# Fitting a minibinder to glutathione S-transferase

A phenylalanine sits on a loop of this bacterial glutathione S-transferase, offering a flat, oily ring in a site built mostly from helices. The target comes from Pseudomonadota, and its partner here was an 87-residue minibinder.

Target sequence: MPQDAAGRYETIQWVMFQMGGVGPMFGQLGFFNKFAGKDYEDKRPRDRYVADSKRLLDVLNQRLAGRTWIMGEAYTIADMAIFPWVRNLIGFYEAGDLVGIAGFPHVTRALQTFLGRPAVVRAVHIPRRDKVA

Starting binder: SNLDAKDIKKLLSLFASGDPSKDKEILKLARKLNDQALEMKEKAKTPQEFGKVNAQMPAVMMGVIMRNLEHGLDADLIFQILIILTV

The predicted pose of the binder on its target:
């Protein structure tokens, strides 16, 4: 977390961007592409959330142009809130092609940096419900 | 239809304690909440039912923010929680 007040407030604003935008829109796309919504014959709701998700990815891509992380050089809780959802969107929800993730190179670069962090590598292998090997 | 409110309240209380000896209990609760969230999402038949699961995540995220502002968070613990809670 940045120590100055302006940096703290801007970091929290990006966390709110995740909670109010990224999570709800990527989550709904996940419903329509991976869960029960995949069986809906009408794809118009899915396509709406594809469009919404692309808009959010474009905001992120523009922010990450010329920045290692969302706040710049410092890795913050804003990155921690956002990049798990980007990972989930293109991984578990299988929506990478639908949103055209290759068209957001700053997002994909930052995601790969995030996934390479030792703490994240350890976290993605944490088992679910007694499936510890 | 809702995540276990007692578990969410306990998780937020553990965040507020600022006690690093509670990190394992925090991770255990996060895993339990994640398992509940995934089960509820797999059972959801409508986008409204699915969306209700995610509507409870802002309270957890606010707890993480408040602890970070007051005590600083171990970056490894934050990542583990956020990865577990994202489905």

Every structure and binding outcome below was predicted by a model, and none was measured in the lab. A script chose the substitutions, always in the binder. Each design was built from and compared with the best so far, called the reference, and its changes were kept only if it improved on that reference.

## Around the rim of the site

The first substitution, D35K, reversed a charge in binder helix 2, where the aspartate lay against the target's R129. The model found binding about as likely as before. The lysine had no lasting partner, suggesting that the pairing of opposite charges had contributed little.

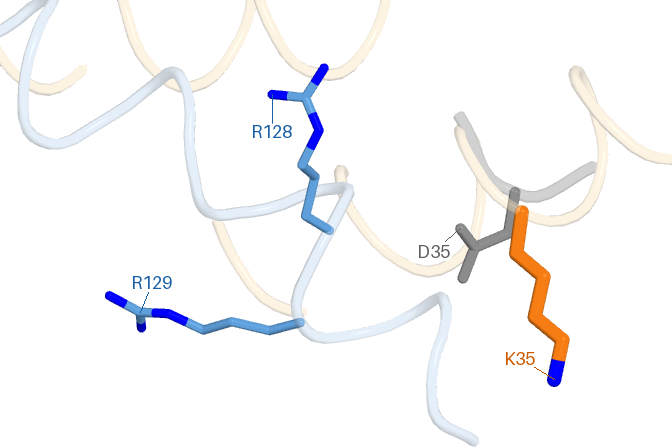
D35K near target R128 and R129, with the old side chain gray, the new one orange and target residues blue. In every panel, a dashed line is a polar contact in that particular model; some don't hold up in repeat predictions, and the text doesn't count them.

In helix 4, L82I altered a leucine that rested on the target's M80. Predicted binding held steady. The isoleucine leaned on target P84 instead, apparently trading one nonpolar contact for a comparable one.

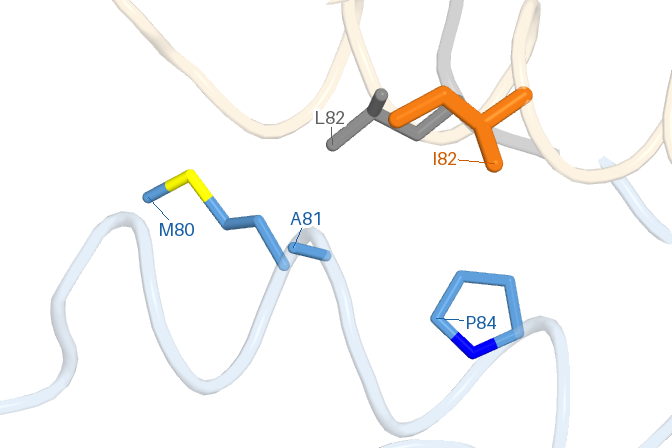
L82I beside target M80, A81 and P84.

R31P put proline into helix 2, replacing an arginine that lay along the target's I126. The design was no more or less likely to bind, by the model. Proline only grazed I126, so that contact seemed dispensable.

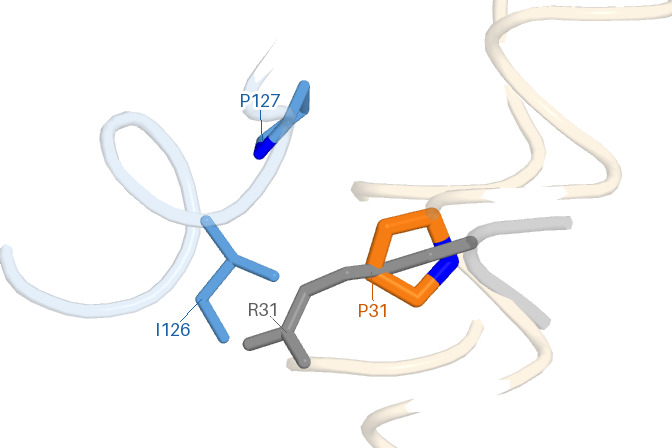
R31P beside target I126 and P127.

The next design paired R31F, at that same I126 contact, with I65T in helix 3, where isoleucine met the target's V15. The predicted chance of binding hardly moved. The phenylalanine stayed against I126, while the smaller, more polar threonine just brushed target V15 and I77. Either both effects were small or they offset each other.

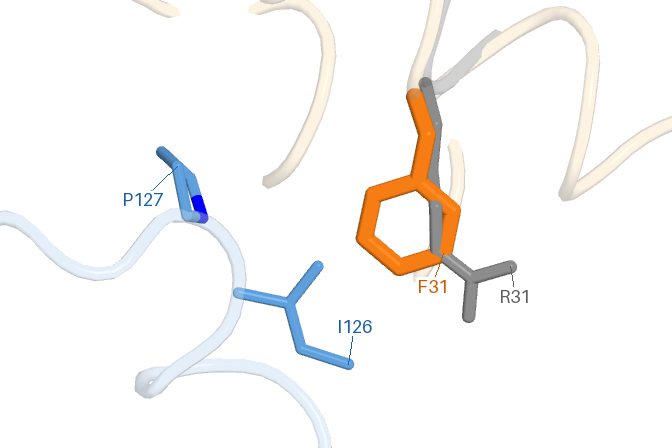
R31F near target I126 and P127.

P47E changed a helix 3 proline that nestled against target F31 and F32 and made a backbone hydrogen bond to target Q28. By the model, binding was about equally likely. Glutamate preserved those contacts and added a hydrogen bond to target Y49. Elsewhere, binder N54 bonded to the backbone of target G23, and binder V87 met target F92. These additions brought no evident benefit.

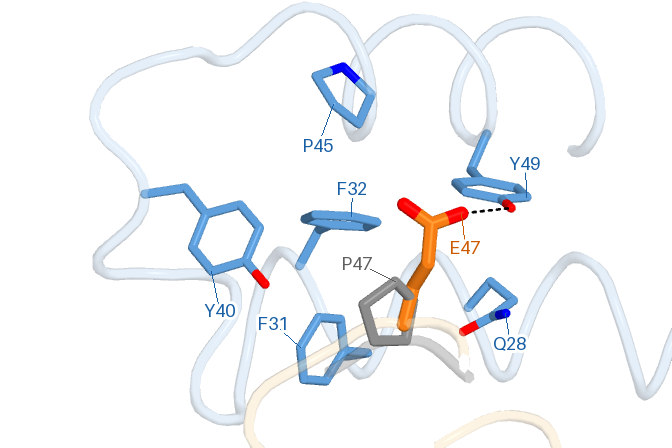
P47E among target Q28, F31, F32 and Y49.

Farther along helix 3, N68L replaced an asparagine that scarcely reached the target's M1. The prediction stayed level with the reference. Leucine settled against target I77, a sensible hydrophobic match that apparently added little here.

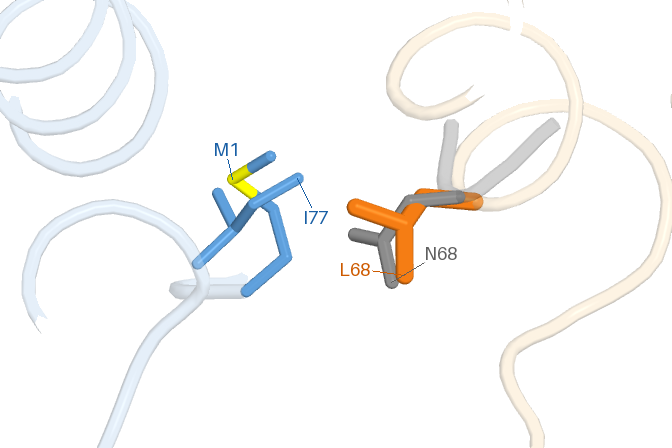
N68L with target M1 and I77.

K41F and P47M came together. The helix 2 lysine had lain against F35, the target's loop phenylalanine, and the proline against target F31 and F32. The model judged this design less likely to bind. Those contacts and the backbone bond to target Q28 survived, and methionine also reached target Y49, so the contacts do not explain the decline.

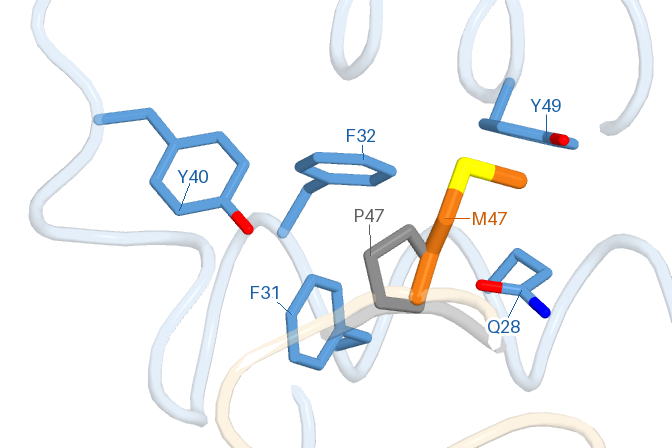
P47M among target Q28, F31, F32 and Y49.

## The target's tryptophan and phenylalanines

P58Q replaced a proline in the middle of helix 3 that made only glancing contact with the target's M19. This design was far more likely to bind, by the model, and became the reference. Glutamine hydrogen-bonded to target Q18 and W85 while lying against M19 and W85. Binder N54 gained contact with W85 and a bond to the backbone of target G23, and binder M62 met target M16, though binder I83 left target A123.

The likely reason is twofold. Glutamine has a long side chain whose amide can both donate and accept hydrogen bonds, and it restores the backbone NH that proline denies a helix.

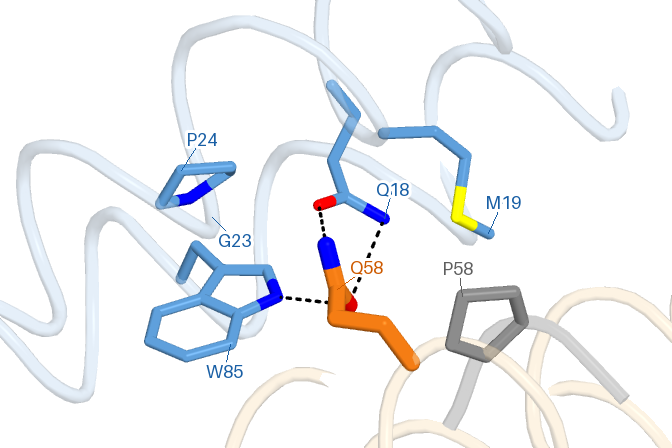
P58Q near target Q18, M19 and W85, with the old binder laid onto the new pose.

With Q58 carried forward, D35P changed an aspartate that now had no steady partner, and F50V shrank a helix 3 ring lodged among target G27, F31 and F35. Binding became less likely in the prediction. Valine reached only F31, and binder N54 lost its hold on target G23 and W85, although binder K41 gained a bond to target Y93. An underfilled pocket could explain the result, as could a proline straining helix 2.

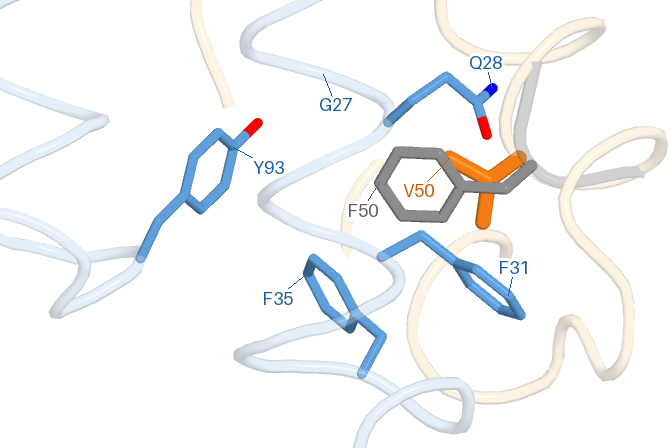
F50V facing target G27, F31 and F35.

K45I altered a loop residue with a backbone hydrogen bond to target Y40, alongside M61I at a helix 3 methionine that skimmed target M19 and W85. The model saw no real difference. The Y40 bond persisted, as backbone bonds often can when a side chain changes, and binder I61 only brushed target Q18.

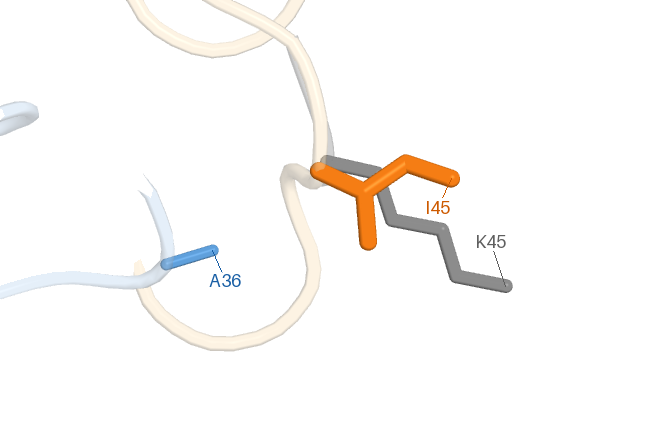
K45I near target A36.

N54Y enlarged the helix 3 asparagine that bridged target G23 and W85, while T86I changed a tail threonine resting on target P84, W85 and N88. Together they lowered the predicted likelihood of binding. Tyrosine bonded to target Q28 and the P24 backbone instead, and isoleucine kept the threonine's partners. Binder Q58 exchanged its bond to W85 for one to the target's M19 backbone, and binder V87 lost its bond to N88. The bulky ring may have disturbed the polar network, but neither substitution was tested alone.

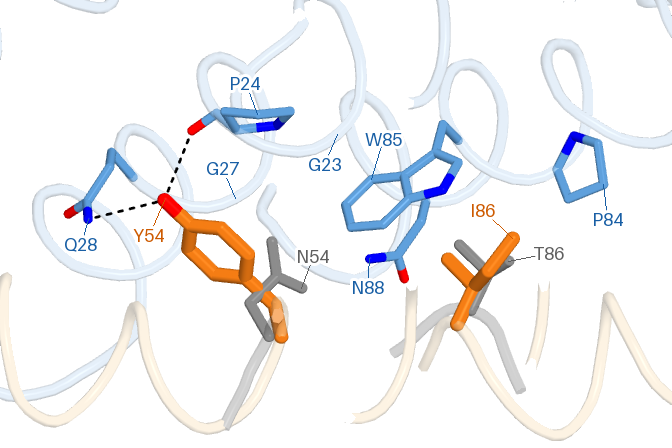
N54Y and T86I with target P24, Q28, P84, W85 and N88.

K41R exchanged one positive side chain for another where lysine lay across the target's F35. The result was less likely to bind, according to the model. Arginine still touched F35, but binder I83 parted from target R87, and binder T86 and V87 lost their contacts with target N88. Its broader tip may have shifted how the binder sat.

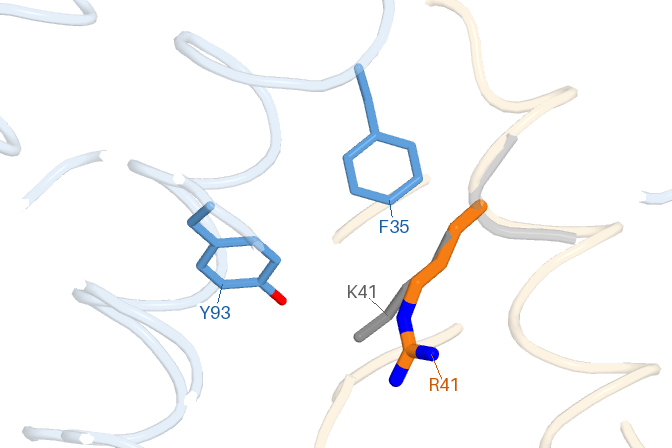
K41R beside target F35 and Y93.

N34D changed a helix 2 residue with no stable target contact, and F50P removed the ring held by target G27, F31 and F35. The modelled chance of binding fell. Aspartate formed a salt bridge with target R128, but proline retained only F31. Both designs that shrank position 50 fared worse, which points toward a need for the ring, though each carried a second substitution.

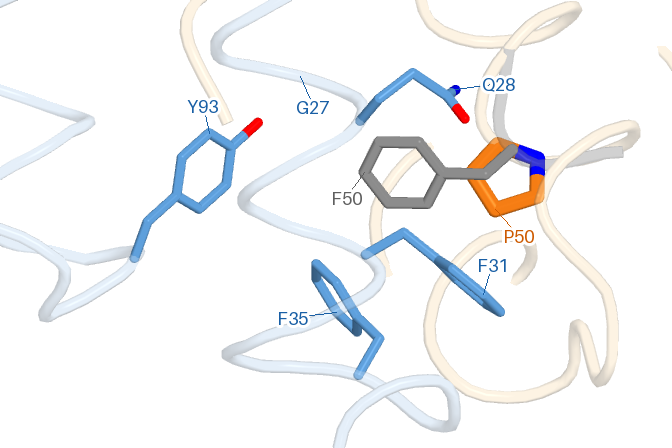
F50P facing target G27, F31 and F35.

Q58S shortened the glutamine bonded to target Q18 and W85, and I65D put a charge where isoleucine met target V15 and I77. The model rated binding less likely than for the reference. Serine lost the hydrogen bonds and merely grazed target M19, while aspartate made faint contact with V15, I77 and A81. Serine was probably too short, and a carboxylate is costly among nonpolar groups, but their effects cannot be separated.

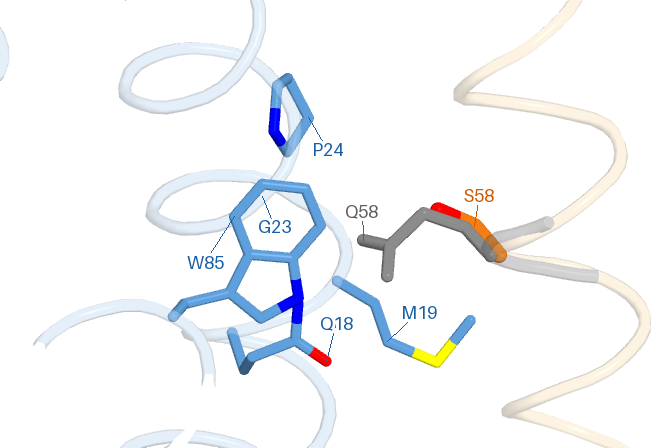
Q58S near target Q18, M19 and W85.

## The methionine-rich face

L82F placed a ring where the binder's leucine touched target M80. Binding looked just as likely to the model. Phenylalanine covered both M80 and the neighboring A81, suggesting room for extra bulk but little reward for it.

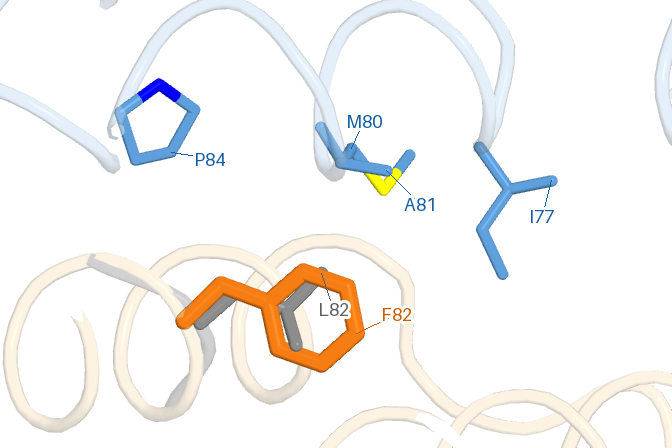
L82F with target I77, M80, A81 and P84.

M61S trimmed the methionine that lightly touched target M19 and W85. This left the prediction essentially unchanged. Serine made no steady contact, and with isoleucine also tolerated, position 61 appeared to carry little of the interface.

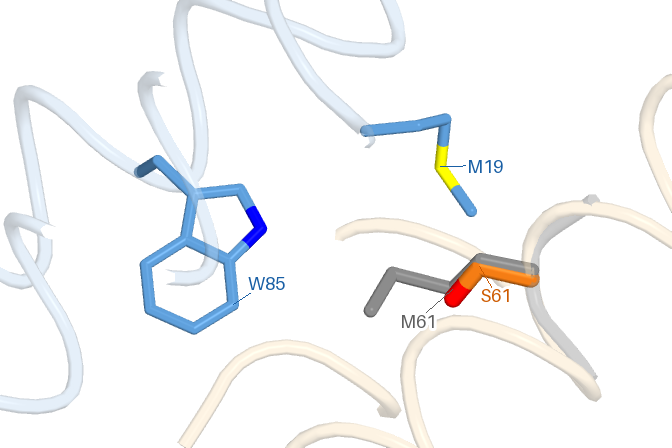
M61S near target M19 and W85.

L69Q made a polar residue of a helix 3 leucine that sat against target M1 and I12. The design and the reference were similarly likely to bind, by the model. Glutamine kept M1 and met target I77, so a strictly hydrophobic side chain seemed unnecessary here.

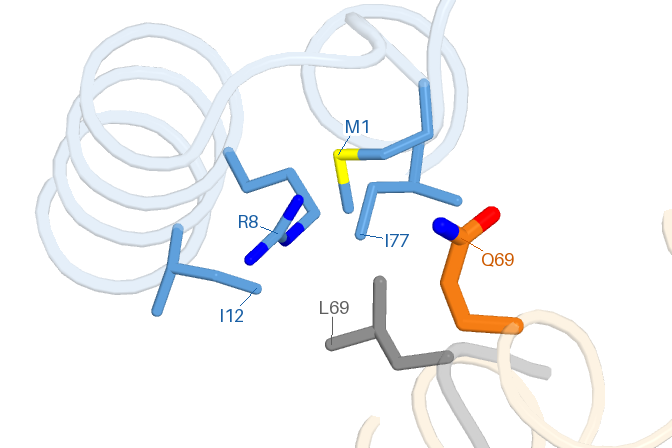
L69Q among target M1, R8, I12 and I77.

N68Y replaced an asparagine just within reach of target I77, and I78T replaced a helix 4 isoleucine resting on target M80. The model found this design more likely to bind, and it became the reference. Tyrosine lay against I77, while threonine only skimmed I77 and M80. The broad ring may cover that nonpolar surface well, but leucine had reached I77 without benefit in an earlier background, and the gain belongs to the pair.

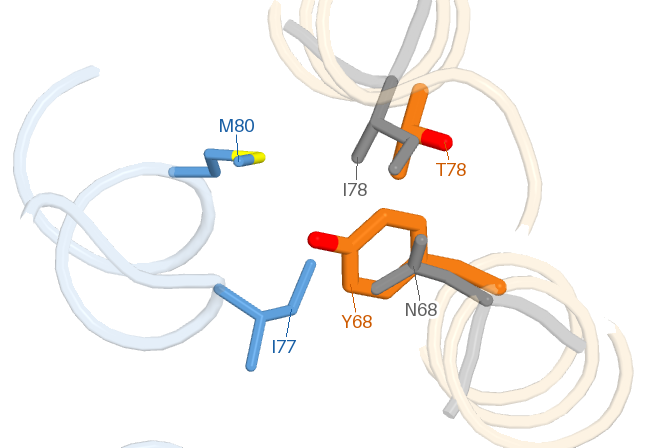
N68Y and I78T beside target I77 and M80.

## Along the phenylalanine loop

On that reference, E42R reversed the charge of a helix 2 glutamate next to target F35, and K45L replaced the lysine whose backbone bonded to target Y40. The predicted likelihood of binding stayed about the same. Both contacts remained, and binder V87 also met target F92. Neither contact appeared to depend on the original charge.

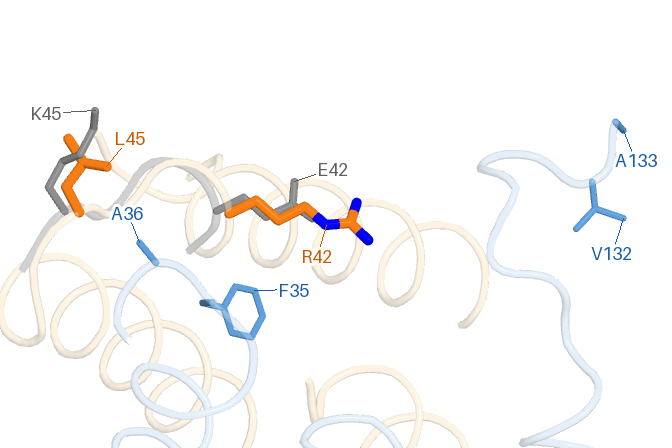
E42R and K45L with target F35, A36, V132 and A133.

## The interface as a whole

The best design combined P58Q, N68Y and I78T, and by the model it was far more likely to bind than the start, with a confidently predicted interface.

Final binder: SNLDAKDIKKLLSLFASGDPSKDKEILKLARKLNDQALEMKEKAKTPQEFGKVNAQMQAVMMGVIMRYLEHGLDADLTFQILIILTV

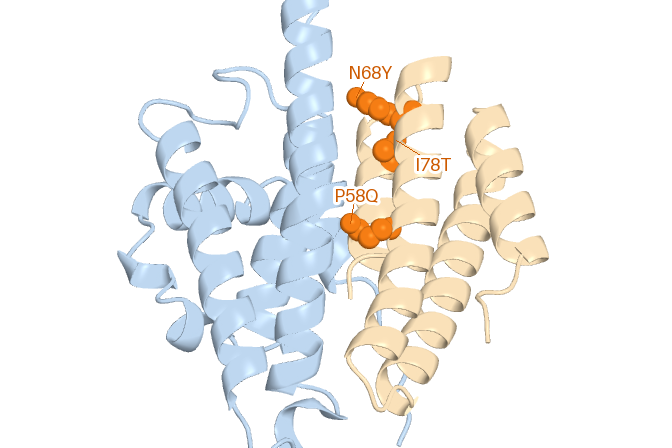
The final complex, with the target pale blue, the binder pale orange and the side chains changed by P58Q, N68Y and I78T as orange spheres.

Above all, the predictions favored a polar center on binder helix 3: glutamine at 58 to reach target Q18 and W85, probably supported by a compact asparagine at 54. Beside it, they favored phenylalanine at binder position 50 against target F31 and F35, and lysine over arginine at 41. Near target I77 and M80, they preferred tyrosine at 68 together with threonine at 78.

Binder F79 and I83 supplied further nonpolar contact, and binder D76 formed a salt bridge with target R122, though none of these was varied. Binder positions 31, 42, 45, 61, 69 and 82 tolerated the replacements tried.

The clearest things to avoid were proline at 58 and arginine at 41. Paired substitutions also argued, less firmly, against shrinking 50 or 58, enlarging 54 or putting a charge at 65. Extra contacts alone often left predicted binding unchanged, while the largest gain came with hydrogen bonds around the target's tryptophan.